The target is a PAAR domain-containing protein from Enterobacterales.

Target sequence: MSVGYFLRVGDSTTCGGKILTGDPTFQWYGVSAAREGDMVNCGKHSGTYKILGGAADTFNGGQILAGSLDSFSSCPCQAKFIPGIQDSYSKA

Starting minibinder sequence: GSMTVRVERLSDTSYRVIWIRDGKEYARHYELSPNAEIVEAFPEDDEPVAIIRNGKNRFKIRVHH

Here is the predicted structure of the unmutated complex.
Amino acid sequence: MSVGYFLRVGDSTTCGGKILTGDPTFQWYGVSAAREGDMVNCGKHSGTYKILGGAADTFNGGQILAGSLDSFSSCPCQAKFIPGIQDSYSKA
Amino acid sequence: GSMTVRVERLSDTSYRVIWIRDGKEYARHYELSPNAEIVEAFPEDDEPVAIIRNGKNRFKIRVHH
């Protein structure tokens, strides 16, 4: 059984990037939740990239929440995300 | 099942999910944006789960101690 953590704007990637955008209508502890398709930058490559993949069963309206086990950046590094919270998370 | 689960709304944005397993009580605190809420909590597959509503959307989370 694996534990995943939800991700938010400002969370880091393993390549030195950060999540740039999120859902302004849904916040964990005052910070917008990140979703599949939200923007992320990269610590090694210029430009902006997207979050790919998300925590299954966390949404039913076209965008799912990003999760530490299920999401990676579209940057050339294909970086994973480092969660900033441990108090709210889902597990599949 | 062998577990009971409930949710308490503490304020417009704060919630506690409480579960009792084997006579022991556990709790997890959540702080959500104003238009989101935890609307249900129940046991599933021997884990506490909660349902969050955000606007028109509902999704399930697994609650971890």
């Amino acid at each position: 059984m694996s534990v995943g953590y939800f991700l938010r704007v400002g969370d880091s990637t393993t390549c030195g990037g950060k999540i740039l955008t999120g859902d302004p209508t849904f916040q964990w502890y005052g910070v917008s939740a990140a979703r599949e398709g939200d923007m992320v930058n990269c610590g090694k490559h210029s430009g902006t990239y997207k979050i790919l993949g998300g925590a299954a069963d966390t949404f039913n309206g076209g965008q799912i929440l990003a999760g530490s086990l299920d999401s990676f950046s579209s940057c050339p590094c294909q970086a994973k995300f480092i969660p900033g919270i441990q108090d709210s998370y889902s597990k599949a | 099942g062998s577990m009971t689960v409930r949710v308490e709304r503490l304020s417009d944005t704060s919630y506690r999910v409480i579960w009792i397993r084997d006579g022991k009580e556990y709790a997890r605190h959540y702080e959500l944006s104003p238009n989101a809420e935890i609307v249900e909590a129940f046991p599933e597959d021997d884990e506490p789960v909660a349902i969050i509503r955000n606007g028109k959307n509902r999704f399930k989370i697994r609650v971890h101690h």

Every structure and every change in binding described here is computed, not measured.

## Variant 1: F59R

Is the effect of F59R on affinity positive, negative, or null? Strongly negative, according to the prediction. In the parent sequence, Phe59 on binder strand 6 rests against the target's Phe26, Thr58 and Leu65. With arginine there, the binder cannot be placed reliably on the target. A charged side chain is probably a poor substitute for an aromatic ring on this largely nonpolar patch.

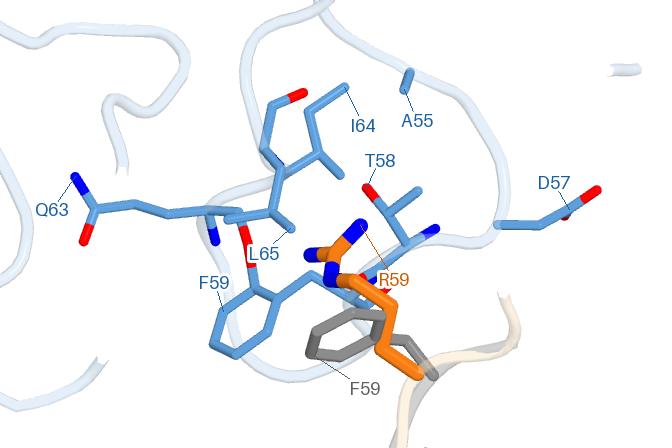
F59R is overlaid on the parent's pose near target Asp57, Thr58, Phe59 and Leu65, with the old side chain gray, the new one orange and target residues blue. Throughout, dashed lines are the polar contacts of just the one model drawn; some don't hold up in repeat predictions, and the text doesn't count them.

## Variant 2: A36V

Is A36V worth making in the binder? Probably, yes: a gain in binding is predicted. On strand 4, both alanine and valine touch target Phe26, and valine's extra methyl groups may cover the ring more fully. The gain comes even though binder Leu32 and Ser33 lose touch with that ring, and Ser33 gives up its backbone-to-backbone hydrogen bond with target Gln27. A36V is carried forward.

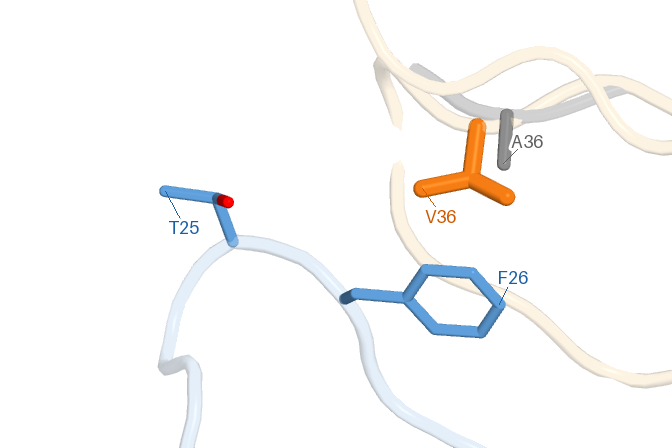
A36V is shown with target Thr25 and Phe26.

## Variant 3: N57E

Does N57E give the target a stronger partner than the parent sequence? No, a weaker one is predicted. Asn57 on binder strand 6 lies against target Asn60. Glutamate keeps that contact, reaches target Phe59 and hydrogen-bonds to the backbone of target Asn60 and Gly61, while binder Asn54 loses contact with target Phe26. That loss, or the cost of partly burying a charge, may outweigh the new bonds. Asn57 stays.

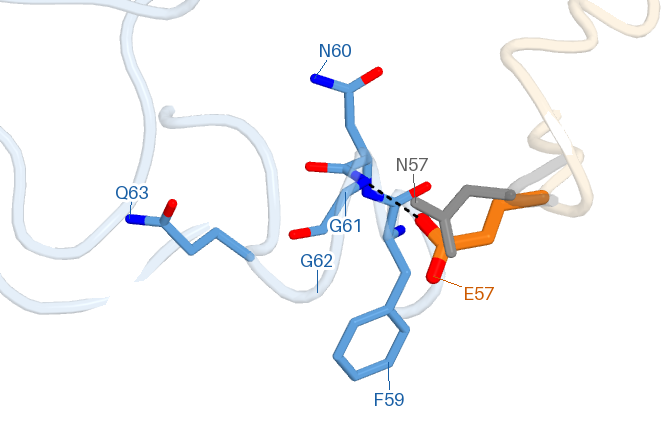
N57E is shown with target Phe59, Asn60, Gly61, Gly62 and Gln63.

## Variant 4: S33E

Does S33E make the binder hold the target better? No, it is predicted to bind far worse. Ser33, in a binder loop, hydrogen-bonds to the backbone of target Gln27, whereas the variant has no dependable bound arrangement. Glutamate is longer and cannot donate a hydrogen bond as serine does, so it may fit badly this close to the target's main chain.

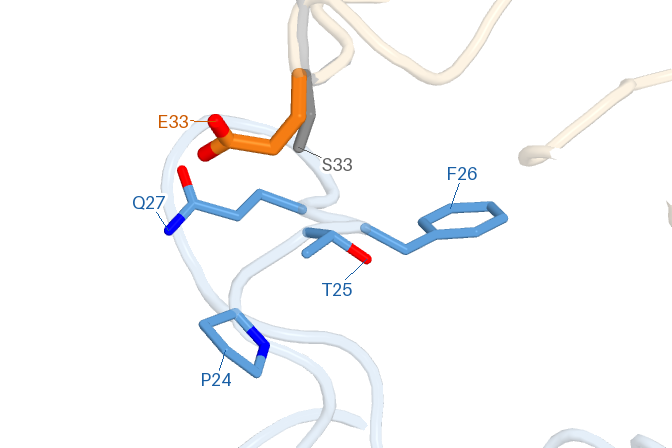
S33E is overlaid on the parent's pose beside target Pro24, Thr25, Phe26 and Gln27.

## Variant 5: N54L

Does N54L raise affinity, lower it, or leave it alone? It lowers the computed affinity sharply. Asn54 on binder strand 5 sits against target Phe26, and with leucine the model finds no convincing complex. Leucine would normally suit an aromatic neighbor, so that contact does not explain the result. The polar amide, which hydrogen-bonds to target Thr25 in the starting design, may be a better match here.

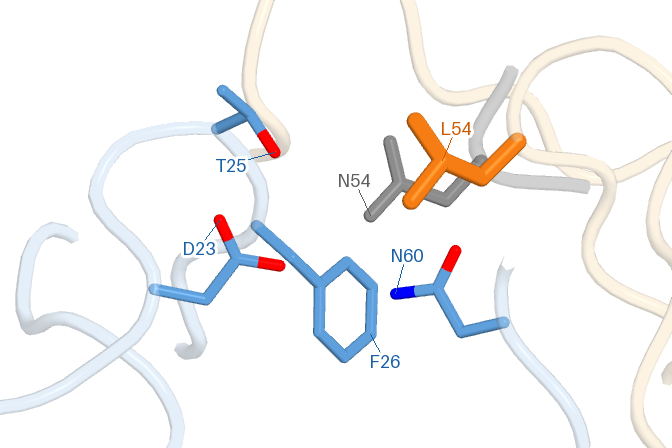
N54L is shown with target Asp23, Thr25, Phe26 and Asn60.

## Variant 6: E31N+S33Q

Is the pair E31N+S33Q worth adopting? Probably not; binding is predicted to fall steeply. Glu31 on binder strand 3 lies against target Tyr29, their backbones hydrogen-bonded, and binder Ser33 bonds to the backbone of target Gln27. After both replacements, the binder's placement is uncertain. As with S33E, a longer side chain at position 33 could be the trouble, but the two effects cannot be separated.

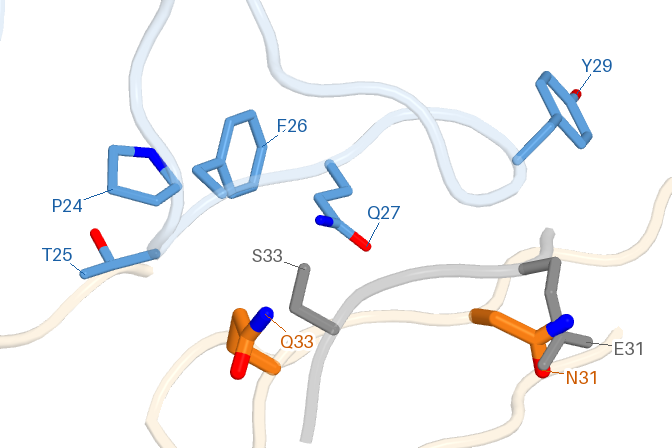
E31N+S33Q is shown with target Pro24, Thr25, Phe26, Gln27 and Tyr29.

## Variant 7: R58K+H64N

Would R58K+H64N offer the target a stronger partner than the parent sequence? Yes, a stronger one is expected. On binder strand 6, Arg58 has no lasting target contact, while lysine grazes target Asp57. Near the binder's end, His64 brushes target Gln86 and Ser88, while asparagine has no consistent contact. Binder Arg62 now settles against target Ser88, which may account for the gain, though neither replacement can be credited alone. Both join A36V in the parent sequence.

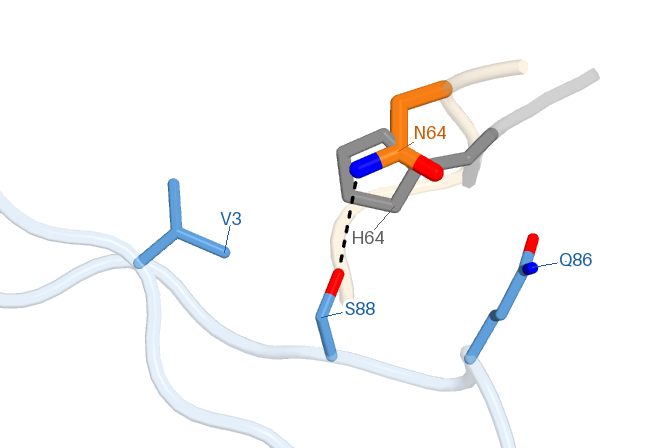
H64N is shown with target Val3, Gln86 and Ser88.

## Variant 8: N64Q

Does N64Q improve binding? No, modelled binding is much worse. Unlike asparagine, the longer glutamine hydrogen-bonds to target Ser88, and binder Arg28 gains a hydrogen bond to target Tyr29. However, binder Arg62 no longer packs against Ser88. That packing is also absent with histidine at 64, so a side chain reaching Ser88 from here may compete with Arg62. Asn64 stays.

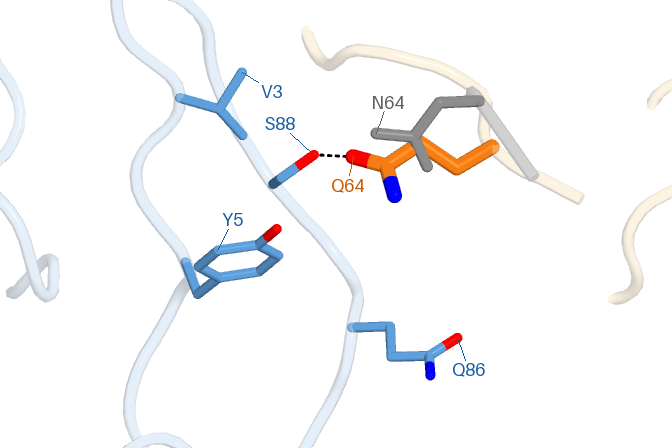
N64Q is shown with target Val3, Tyr5, Gln86 and Ser88.

## Variant 9: E31I+I52T

Is the effect of E31I+I52T on affinity positive, negative, or null? The predicted effect is negative and large. In the parent sequence, Glu31 pairs with target Tyr29, and Ile52 on strand 5 nestles against target Phe26 and Trp28. The variant yields no trustworthy pose. A smaller, more polar threonine plausibly covers those rings poorly, although isoleucine at 31 may also contribute.

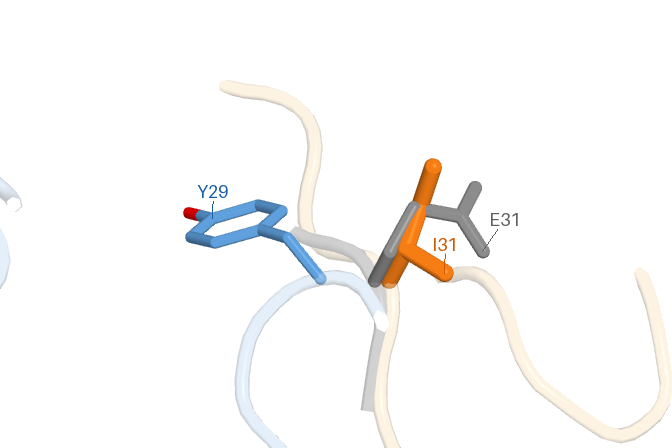
E31I is shown with target Tyr29.

## Variant 10: F59Q

Would F59Q be worthwhile? Probably not; a large drop in binding is predicted. Binder Phe59 by now touches target Phe6 as well as Phe26, Thr58 and Leu65. With glutamine, no clear binding mode emerges. Glutamine is neutral, so arginine's charge is unlikely to be the whole explanation for F59R; both replacements remove a broad hydrophobic ring.

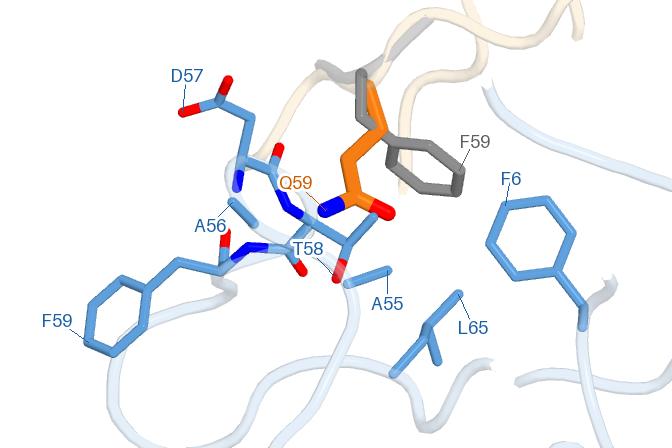
F59Q is overlaid on the parent's pose near target Phe6, Thr58, Phe59 and Leu65.

## Variant 11: F59T

Does F59T make a stronger partner for the target than the parent sequence? No, a far weaker one in the prediction. Of the target residues that the ring touches, threonine reaches only Thr58. The binder shifts, its Ser33 losing both hydrogen bonding and packing with target Gln27, and its Arg62 leaving target Tyr89. Threonine seems too small and polar to anchor this patch, and Phe59 stays.

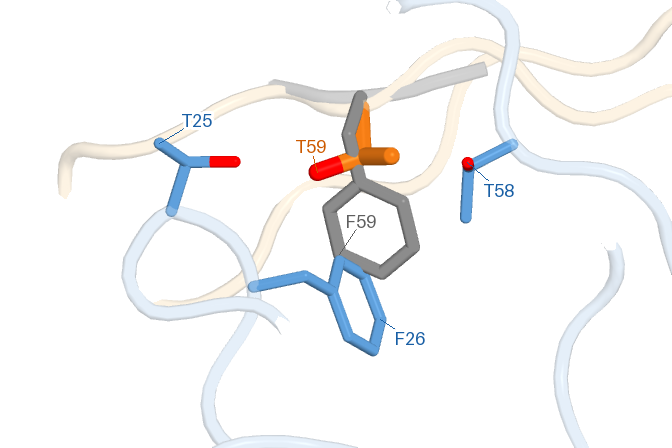
F59T is shown with target Thr25, Phe26 and Thr58, the parent binder overlaid on the new pose.

## Variant 12: R62N

Does R62N tighten binding? No, the computed binding is much weaker. Arg62 on binder strand 6 stretches across target Val3, Ser88, Tyr89 and Ser90. Asparagine retains only the main-chain hydrogen bond to Ser88, suggesting that arginine's long side chain supplies useful packing. Elsewhere, binder Glu31 and Leu32 stop packing against target Tyr29 and Trp28, respectively. New contacts to those same residues, from binder Arg28 and Ile61, apparently do not compensate.

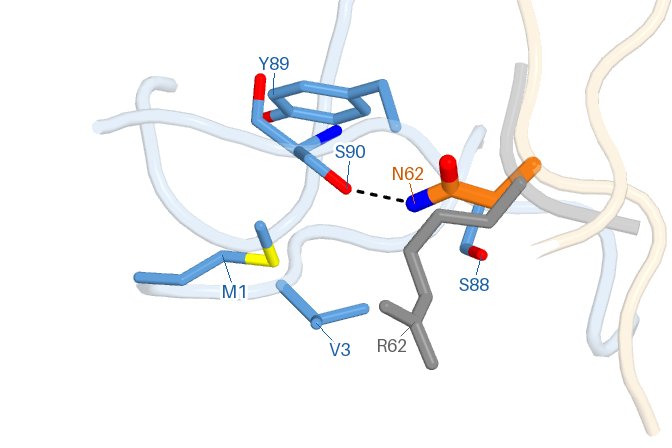
R62N is shown with target Met1, Val3, Ser88, Tyr89 and Ser90.

## Variant 13: R28F

Does R28F move affinity up, down, or not at all? Down, and by a wide predicted margin. Arg28 on binder strand 3 forms a salt bridge with target Asp87. With phenylalanine, the model cannot settle on a position for the binder. An uncharged ring cannot pair with a carboxylate as arginine does, so losing the bridge is a likely cause.

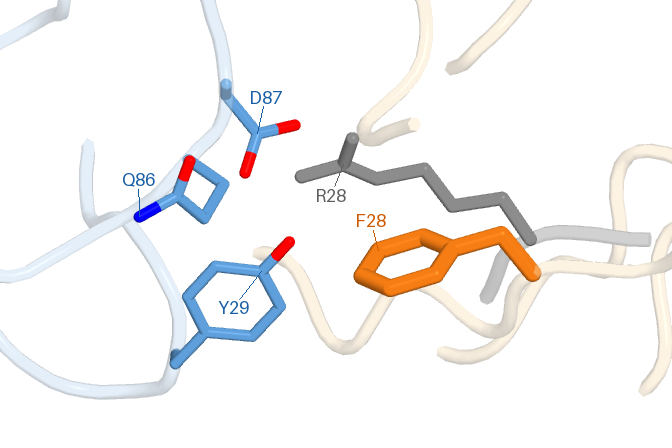
R28F is shown with target Tyr29, Gln86 and Asp87.

## Variant 14: E31Y

Is E31Y worth making? Not for binding; little change is expected. Like glutamate, tyrosine at binder position 31 leans on target Tyr29 and keeps the hydrogen bond between their backbones. That bond needs no particular side chain, which may explain the tolerance. The negative charge appears dispensable, though this does not prove that the earlier asparagine and isoleucine are harmless. The parent sequence keeps Glu31.

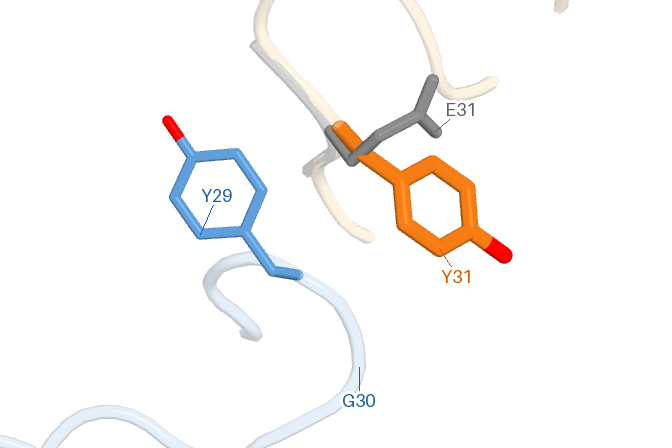
E31Y is shown with target Tyr29 and Gly30.

## Variant 15: R28T+R62V

Does R28T+R62V give the target a stronger partner than the parent sequence? No, a much weaker one is predicted. Binder Arg28 supplies the salt bridge to target Asp87, and binder Arg62 covers target Val3 and Ser88 through Ser90. Without them, no credible complex is modelled. Short, branched side chains probably cannot fill either role, in keeping with the earlier single replacements at these positions, but each one's share is unknown.

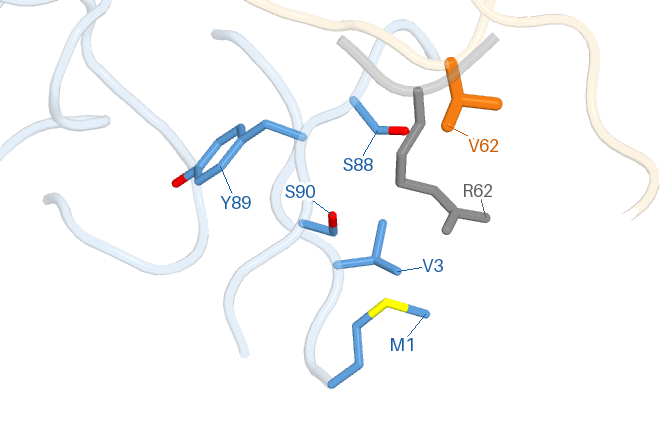
R62V is shown with target Met1, Val3, Ser88, Tyr89 and Ser90.

## Variant 16: K58A

Does K58A help the binder hold the target? Yes, predicted binding goes up. Lysine and alanine at binder position 58 both merely skim target Asp57, so the local contact does not explain the gain. Elsewhere, binder Ser33 regains its backbone-to-backbone hydrogen bond with target Gln27, and binder Arg62 adds a hydrogen bond to target Ser88. The smaller side chain may let the binder seat better. K58A is kept.

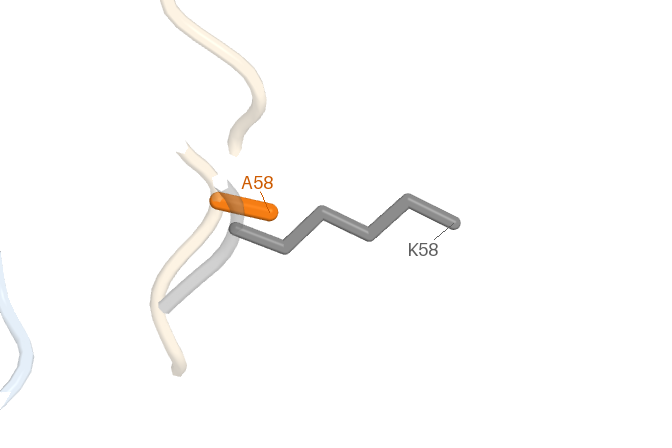
K58A is shown with no target residue near enough to be drawn.

## The final design

The best design is variant 16, which carries A36V+R58A+H64N relative to the start. It is predicted to bind far better than the starting design, with a confidently modelled interface.

Final sequence: GSMTVRVERLSDTSYRVIWIRDGKEYARHYELSPNVEIVEAFPEDDEPVAIIRNGKNAFKIRVNH

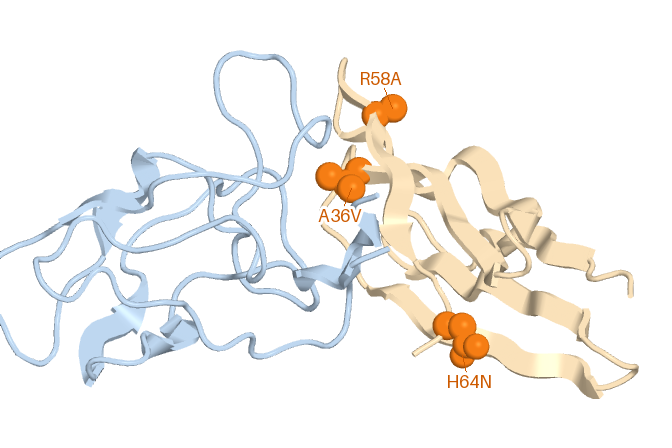
The whole final complex is shown with the target pale blue, the binder pale orange and the side chains that differ from the start as orange spheres.

## What this target wants

The predictions favor hydrophobic cover for the target's Phe6, Phe26, Trp28 and Leu65. Binder Phe59 is central, with arginine, glutamine and threonine all faring much worse. Leu32, Val36, Ile52 and Ile61 complete the cover, and valine is preferred to alanine at 36.

Around this core, they favor binder Arg28 for its salt bridge to target Asp87, and the long Arg62 along target Ser88 to Ser90. A small serine at binder position 33 suits the backbone of target Gln27, and asparagine is preferred to leucine at 54. Binder position 31 pairs with target Tyr29 through its backbone and accepts glutamate or tyrosine. At the margins, alanine at 58 and asparagine at 64 do best while hardly engaging the target.

The predictions argue against removing the binder's ring at 59, replacing its arginines at 28 and 62, or lengthening its side chain at 33. They also discourage glutamate at 57 and glutamine at 64, where new hydrogen bonds come with lost packing elsewhere.